# Designing a minibinder against a DUF1798 family protein

This site mixes exposed aromatic and aliphatic side chains with acidic and basic ones, spread over helices and loops. A binder has to cover the nonpolar surface without stranding the neighboring charges away from water. The target is a DUF1798 family protein from Bacillaceae, possibly a single domain of it, and the binder is a helical protein of 68 residues. All structures and changes in binding described here are computed predictions, and none has been checked by measurement.

Target sequence: MYEQLRRLTNELLKYNDEILQIAEKAVNSHEQPDFFQQVKPFADAVSQTVEKWRQEALAWIRTERPQHVHSQQIEATSENIEKIVVEAFYPAVKLRRLKQFHQSIDYTLTLVSERLEMRSNQ

Starting binder: NDDSDDDSEDEKIVFKEMLQELKEYVKESGNKEEAREYIREMVEFMVEKLPGFSEEEIIEKVKKALGI

The predicted pose of the binder on its target:
Amino acid sequence: MYEQLRRLTNELLKYNDEILQIAEKAVNSHEQPDFFQQVKPFADAVSQTVEKWRQEALAWIRTERPQHVHSQQIEATSENIEKIVVEAFYPAVKLRRLKQFHQSIDYTLTLVSERLEMRSNQ
Amino acid sequence: NDDSDDDSEDEKIVFKEMLQELKEYVKESGNKEEAREYIREMVEFMVEKLPGFSEEEIIEKVKKALGI
Repeated sequence: MYEQLRRLTNELLKYNDEILQIAEKAVNSHEQPDFFQQVKPFADAVSQTVEKWRQEALAWIRTERPQHVHSQQIEATSENIEKIVVEAFYPAVKLRRLKQFHQSIDYTLTLVSERLEMRSNQ
Repeated sequence: NDDSDDDSEDEKIVFKEMLQELKEYVKESGNKEEAREYIREMVEFMVEKLPGFSEEEIIEKVKKALGI
């Protein structure tokens, strides 16, 4: 009954962790990223998952009206992931600020996951 | 929503780094067709991923950077 939304949410939680790992590696190594081998394939894969998740989450909110989860949180999280997935590869971008986005994204994804679990106990 | 003023600065950093990568690739490329494909792909990616920049602005800056 929302198994795909649950899977997509977990997948984004993993991607969000990978984004942070990429950013930390980029800052430490100072190597230039490879656009075709690294940046584009990863960013495209994440974007595809984000778009599916956004659509499923908005439909879920519209239908189930979960407590304390709102469409603007879904939209903001989607935008923030799209932003940091690219930024992670570029060490000139401030890691401290990227970590703040990572934390905010993690919070919303975790909230969605928790609300999906509450519904399964009905 | 535009809840963060620093988003614009981060996008500018990414754009500058990508533009530099593009310049270096084209400079070192021995194959004009590969260079054109690289330019096309990167410009399309910039347009899609850097919404704070217009397509016209990206194209103009890329042309200027490459001397075209």

In the starting model, binder helix 1 runs from target K83 and R97, past the loop carrying Y90, to F35. Binder helix 2 lies across target F35, F36, A43 and V86. Every mutation is in the binder, and each mutant is compared with the parent, meaning the best design so far.

## The Y90 loop and the surface around V86

V14A, in helix 1, is predicted to weaken binding. Valine rests against target E87 and Y90, whereas alanine reaches only Y90. The lost methyl groups probably help fill the space between them, and the parent keeps valine.

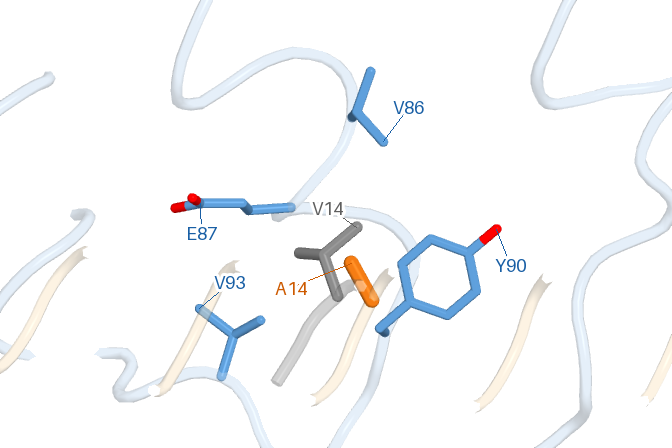
V14A near target E87 and Y90, with the old side chain in gray, the new one in orange and target residues in blue. Each close-up shows one of several predicted models, with close polar atoms joined by dashes; the text goes by what most predictions agree on, which may be fewer bonds.

F45L, in helix 2, gives a large predicted loss. The phenylalanine ring spans target F35, V39, K40, A43 and V86, and with leucine the binder can no longer be placed reliably on the target. There are thus no new contacts to interpret, but a smaller side chain plausibly cannot cover so broad a patch.

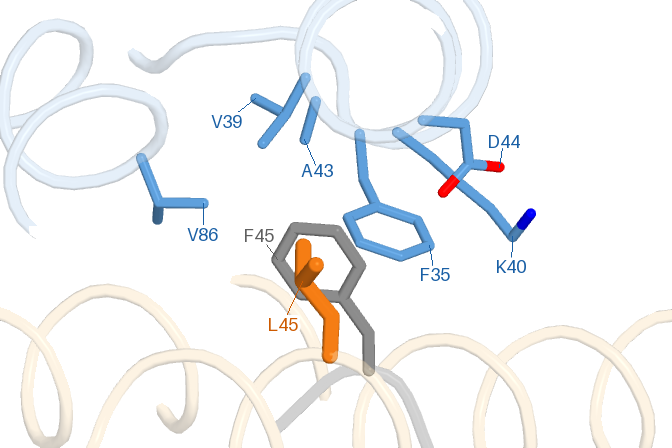
F45L with target F35, V39, K40, A43 and V86.

K49L, a turn further along helix 2, is far inferior by the score. Lysine donates a hydrogen bond to target S47, forms a salt bridge with E82 and lies against V86. The leucine mutant yields no trustworthy model of the complex. Leucine may give up the polar interactions without enough reach to replace them with packing.

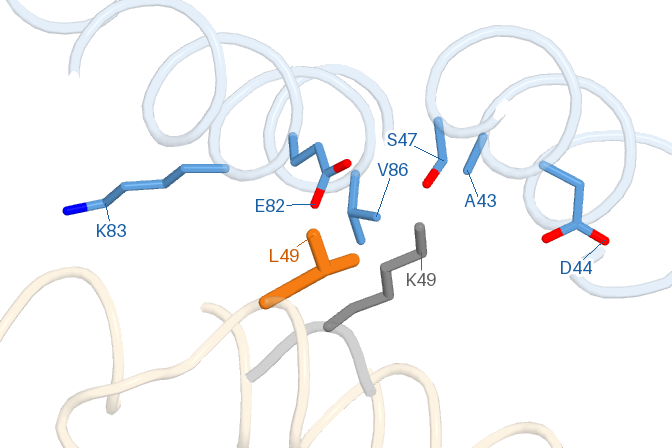
K49L with target S47, E82 and V86.

K49F is predicted to strengthen binding. It too gives up the hydrogen bond and salt bridge, but its ring lies against target A43, S47, E82, V85 and V86. Binder E48 now hydrogen-bonds to target S47, though it also sits near the like charge of E82. Given the leucine result, the benefit seems to come from a broad, flat ring rather than hydrophobicity alone. K49F becomes the parent.

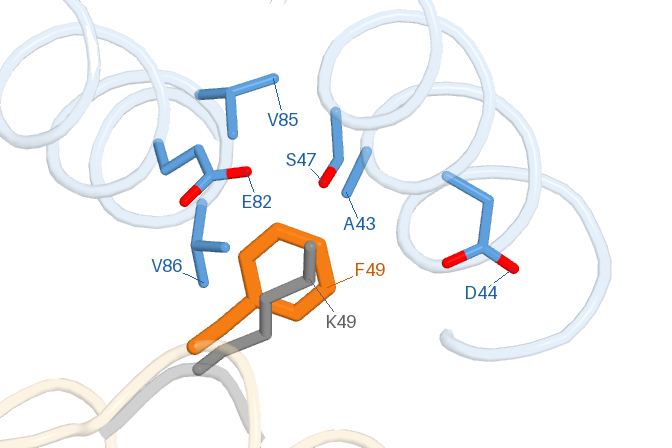
K49F with target A43, S47, E82, V85 and V86.

## Helix 1, between R97 and F35

D7A brings a predicted loss. In the parent, this aspartate touches target K83 and forms a salt bridge with R97, while alanine makes no lasting contact. Binder D6 also leaves R97, and a new hydrogen bond from binder S8 to K83 apparently does not compensate. An acid seems well suited to this basic patch.

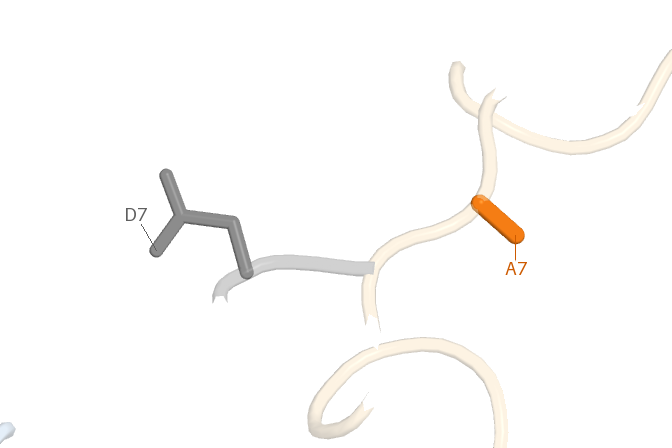
D7A, with the old binder overlaid on the new pose and no target residue near enough to be drawn.

M18I is inferior by the score. Methionine contacts the rings of both target F35 and Y90, but isoleucine only grazes Y90. Both residues are nonpolar, so shape is the likely difference: the long, flexible methionine can extend where a shorter, β-branched side chain cannot.

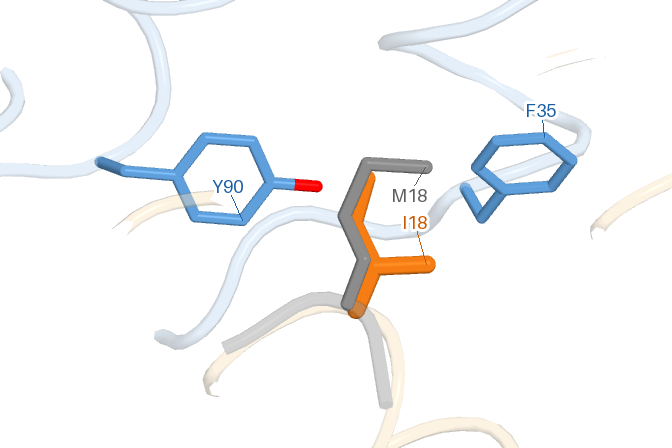
M18I with target F35 and Y90.

E21A produces a predicted gain. Glutamate touches target F35 and hydrogen-bonds to its backbone, but also places a negative charge near D34. Alanine has no persistent contact of its own. Instead, binder Y25 joins the interface, hydrogen-bonding to target D34 and the F35 backbone and resting against F36. Removing the acid probably relieves repulsion and makes room for the tyrosine. The parent now carries both E21A and K49F.

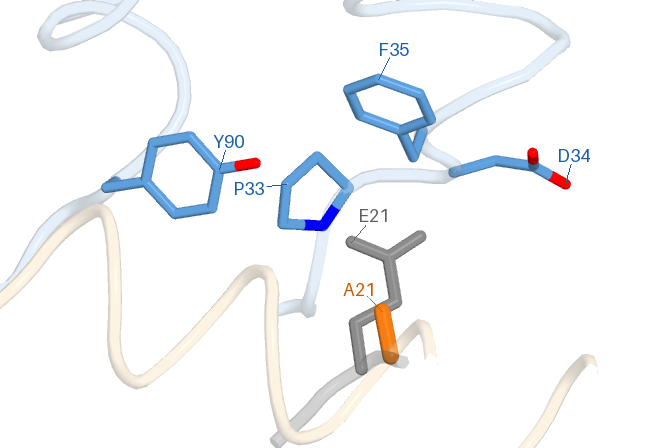
E21A with target P33, D34, F35 and Y90.

D10M leaves predicted binding essentially unchanged. Aspartate forms a salt bridge with target R97 and touches V93, at the cost of lying near the acidic E87. Methionine packs against E87 and V93, while binder D6 loses touch with R97. Less repulsion and added packing may roughly offset the missing salt bridge, and D10 stays.

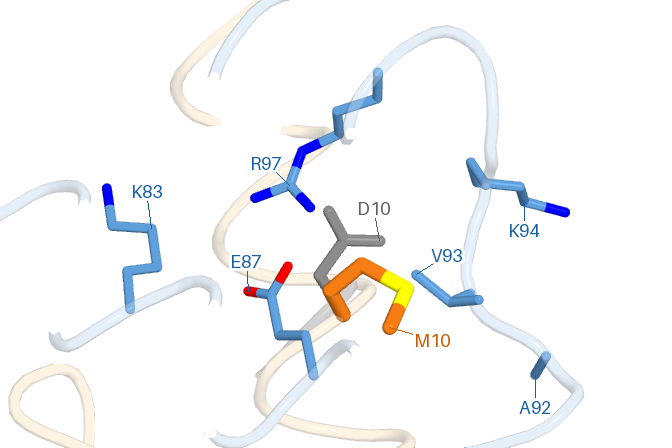
D10M with target E87, V93 and R97.

## The aromatic pair F35 and F36

A21D is predicted to weaken binding sharply. Where alanine has no regular partner, aspartate hydrogen-bonds to target Q32, and binder Y38 picks up F35. However, binder Y25 loses its hydrogen bonds and its contact with target F36. Since alanine outperforms both glutamate and aspartate, negative charge seems poorly suited to this position.

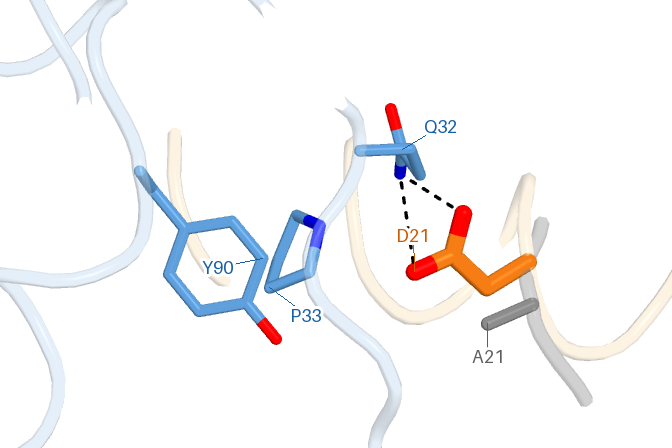
A21D with target Q32, P33 and Y90.

M42Q, in helix 2, causes a large predicted loss. Methionine lies against target F35 and F36, and glutamine retains only F35. Binder Y38 again contacts F35, while Y25 loses its hydrogen bonds and its hold on F36. Glutamine is similar in length to methionine, so the likely problem is a polar amide against a nonpolar surface.

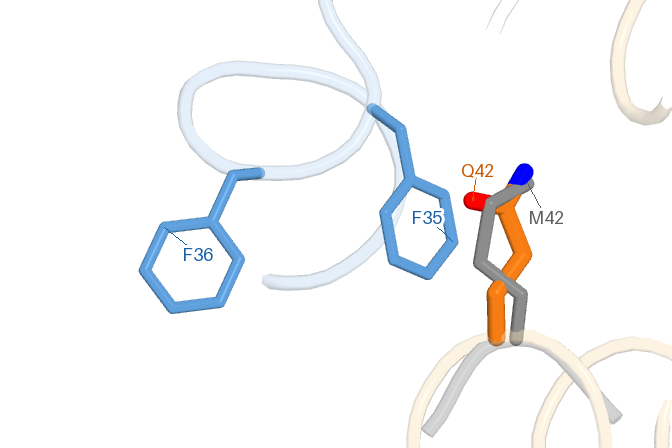
M42Q with target F35 and F36.

Y25K, in helix 1, is level with the parent by the score. Tyrosine hydrogen-bonds to target D34 and the F35 backbone and touches the F35 and F36 side chains. Lysine keeps only the F36 contact. Binder E41 also loses target F36, and binder F45 loses V39. The tyrosine's hydrogen bonds appear dispensable, though the mutation offers no advantage and is not kept.

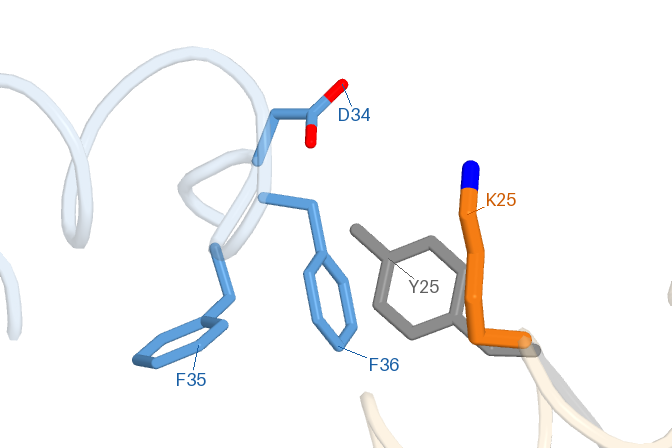
Y25K with target D34, F35 and F36.

## Contacts along helix 2

F49Y makes little difference to predicted binding. Tyrosine preserves the packing against target A43, S47 and V86, drops E82, and adds hydrogen bonds to D44 and to the backbone of A43 and D44. Elsewhere, binder D10 gains a salt bridge with target K83, and binder Y25 loses its bond to D34. The shared ring seems to matter most, with the hydroxyl perhaps just exchanging water for protein partners. F49 is retained.

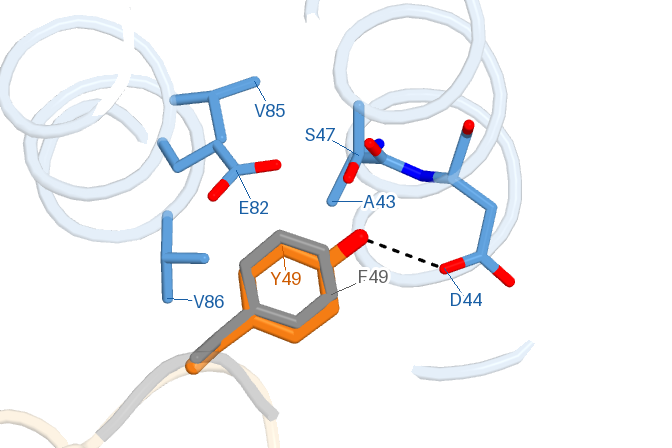
F49Y with target A43, D44, S47 and V86.

With E41Y, the predicted loss is large. Glutamate and tyrosine both rest against target F36, so the local contacts do not explain the result. Nearby, binder Y25 loses F36 and its hydrogen bonds, while binder Y38 gains target F35. The added ring may disturb how its neighbors fit around the aromatic pair.

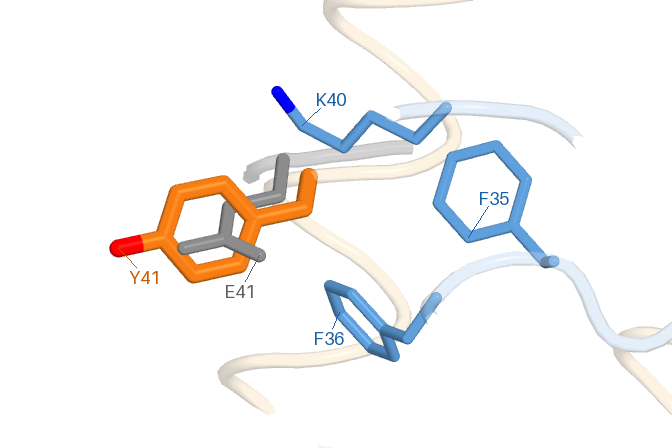
E41Y with target F35, F36 and K40.

## The edges of the site, at R97 and D34

D6T, at the start of helix 1, has no clear predicted effect. Aspartate touches target R97 without forming a salt bridge, and threonine makes the same contact. The charge at this position therefore seems to contribute little, and the parent is unchanged.

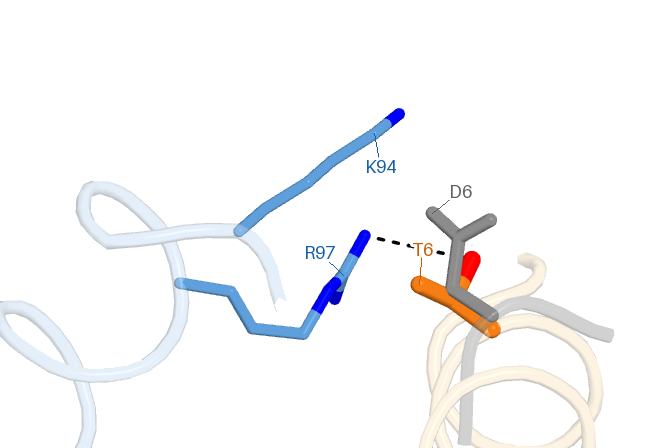
D6T with target K94 and R97.

Y25L roughly ties with the parent by the score. Leucine keeps target F36 but gives up F35 and the tyrosine's hydrogen bonds. Binder M42 loses target F36, while binder D10 gains a salt bridge with K83. Like lysine, leucine suggests that an aliphatic chain can serve here, but it is not adopted.

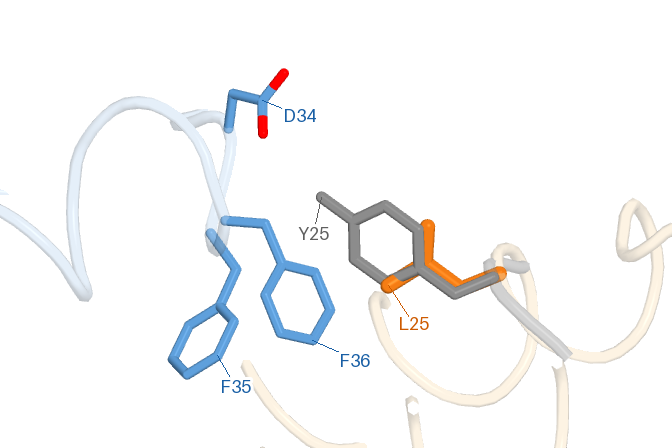
Y25L with target D34, F35 and F36.

Y25W is predicted to weaken binding. Tryptophan also keeps only target F36 from the tyrosine's contacts, while binder M42 loses F36 and binder F45 loses V39. Each of these losses is tolerated in the lysine or leucine mutant, so none explains the outcome alone. The bulkier indole may be harder to accommodate.

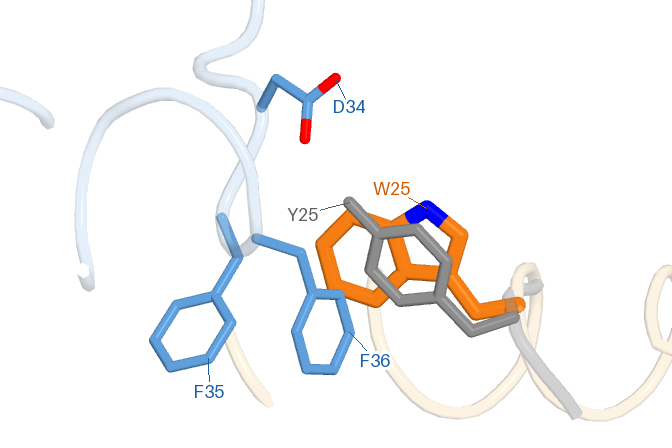
Y25W with target D34, F35 and F36.

Y25F results in a predicted loss. With the hydroxyl gone, the ring has no stable contact with the target. Binder M42 also loses target F36. Binder D10 pairs with target K83, Y38 touches F35, and E48 moves away from the like charge of E82, apparently without making up the difference. The hydroxyl may hold a rigid ring in place, whereas lysine and leucine can reach F36 without such help.

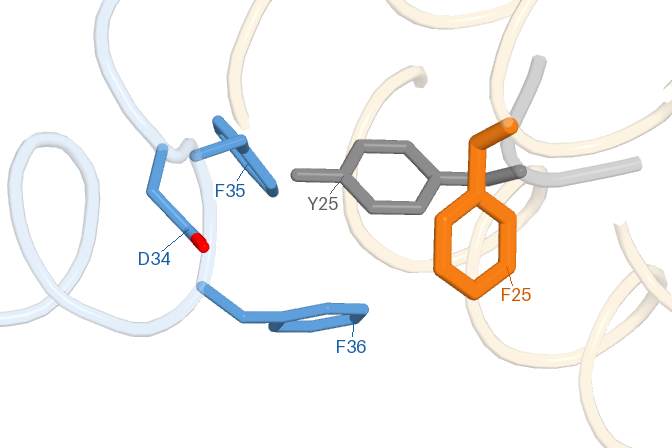
Y25F with target D34, F35 and F36.

## The loop from Y90 to V93

I13T, in helix 1, is much inferior by the score. Isoleucine packs against target A92, which the smaller, more polar threonine hardly reaches. Further along the helix, binder Y25 loses its hydrogen bonds and its contact with target F36. This suggests that nonpolar packing at the loop helps seat the whole helix.

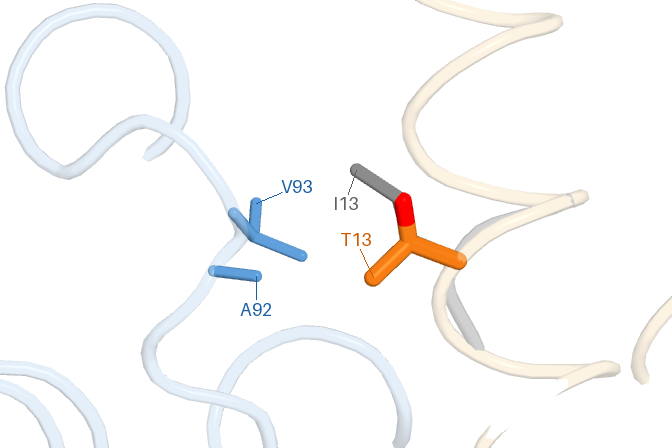
I13T with target A92 and V93.

V14I is predicted to be neutral. Isoleucine keeps valine's contacts with target E87 and Y90 and adds V93. However, binder D7 approaches the like charge of E87, and binder D6, Y25 and F45 lose contacts with target R97, the F35 backbone and V39, respectively. These shifts may cancel the extra packing, and valine stays.

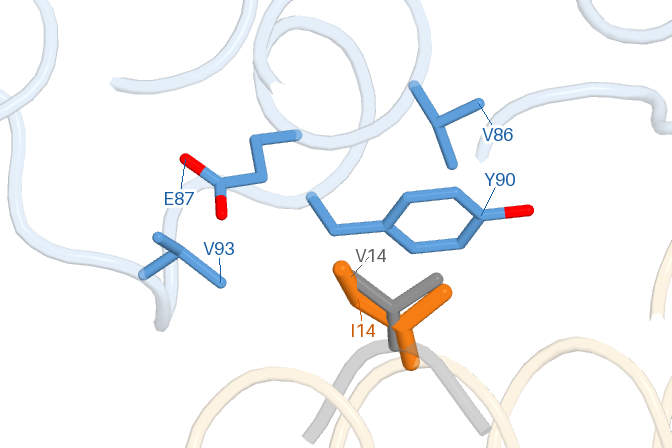
V14I with target E87, Y90 and V93.

## What the target wants from a binder

The best design carries E21A and K49F. It is far superior to the starting binder by the score, and its interface is predicted with confidence.

Final binder: NDDSDDDSEDEKIVFKEMLQALKEYVKESGNKEEAREYIREMVEFMVEFLPGFSEEEIIEKVKKALGI

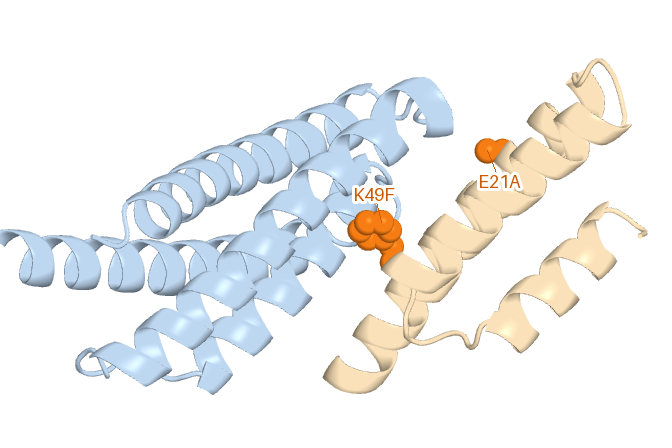
The final complex, with the target in pale blue, the binder in pale orange and the side chains changed from the start as orange spheres.

The predictions favor aromatic rings on binder helix 2: phenylalanine at 45 across target F35, V39, A43 and V86, and phenylalanine or tyrosine at 49 beside it. Methionines at binder positions 18 and 42 suit the target's exposed F35, F36 and Y90. Against the Y90 loop, the models prefer isoleucine at 13 and valine or isoleucine at 14.

Charge is favored selectively. Binder D7 complements target K83 and R97, while positions 6 and 10 tolerate the uncharged replacements tried. Near target D34, the preferred arrangement is alanine at binder position 21, with tyrosine, lysine or leucine at 25 reaching F36.

The predictions argue against leucine at binder positions 45 or 49, an acid at 21, polar substitutions at 13 or 42, alanine at 7 or 14, isoleucine at 18, tyrosine at 41, and phenylalanine or tryptophan at 25.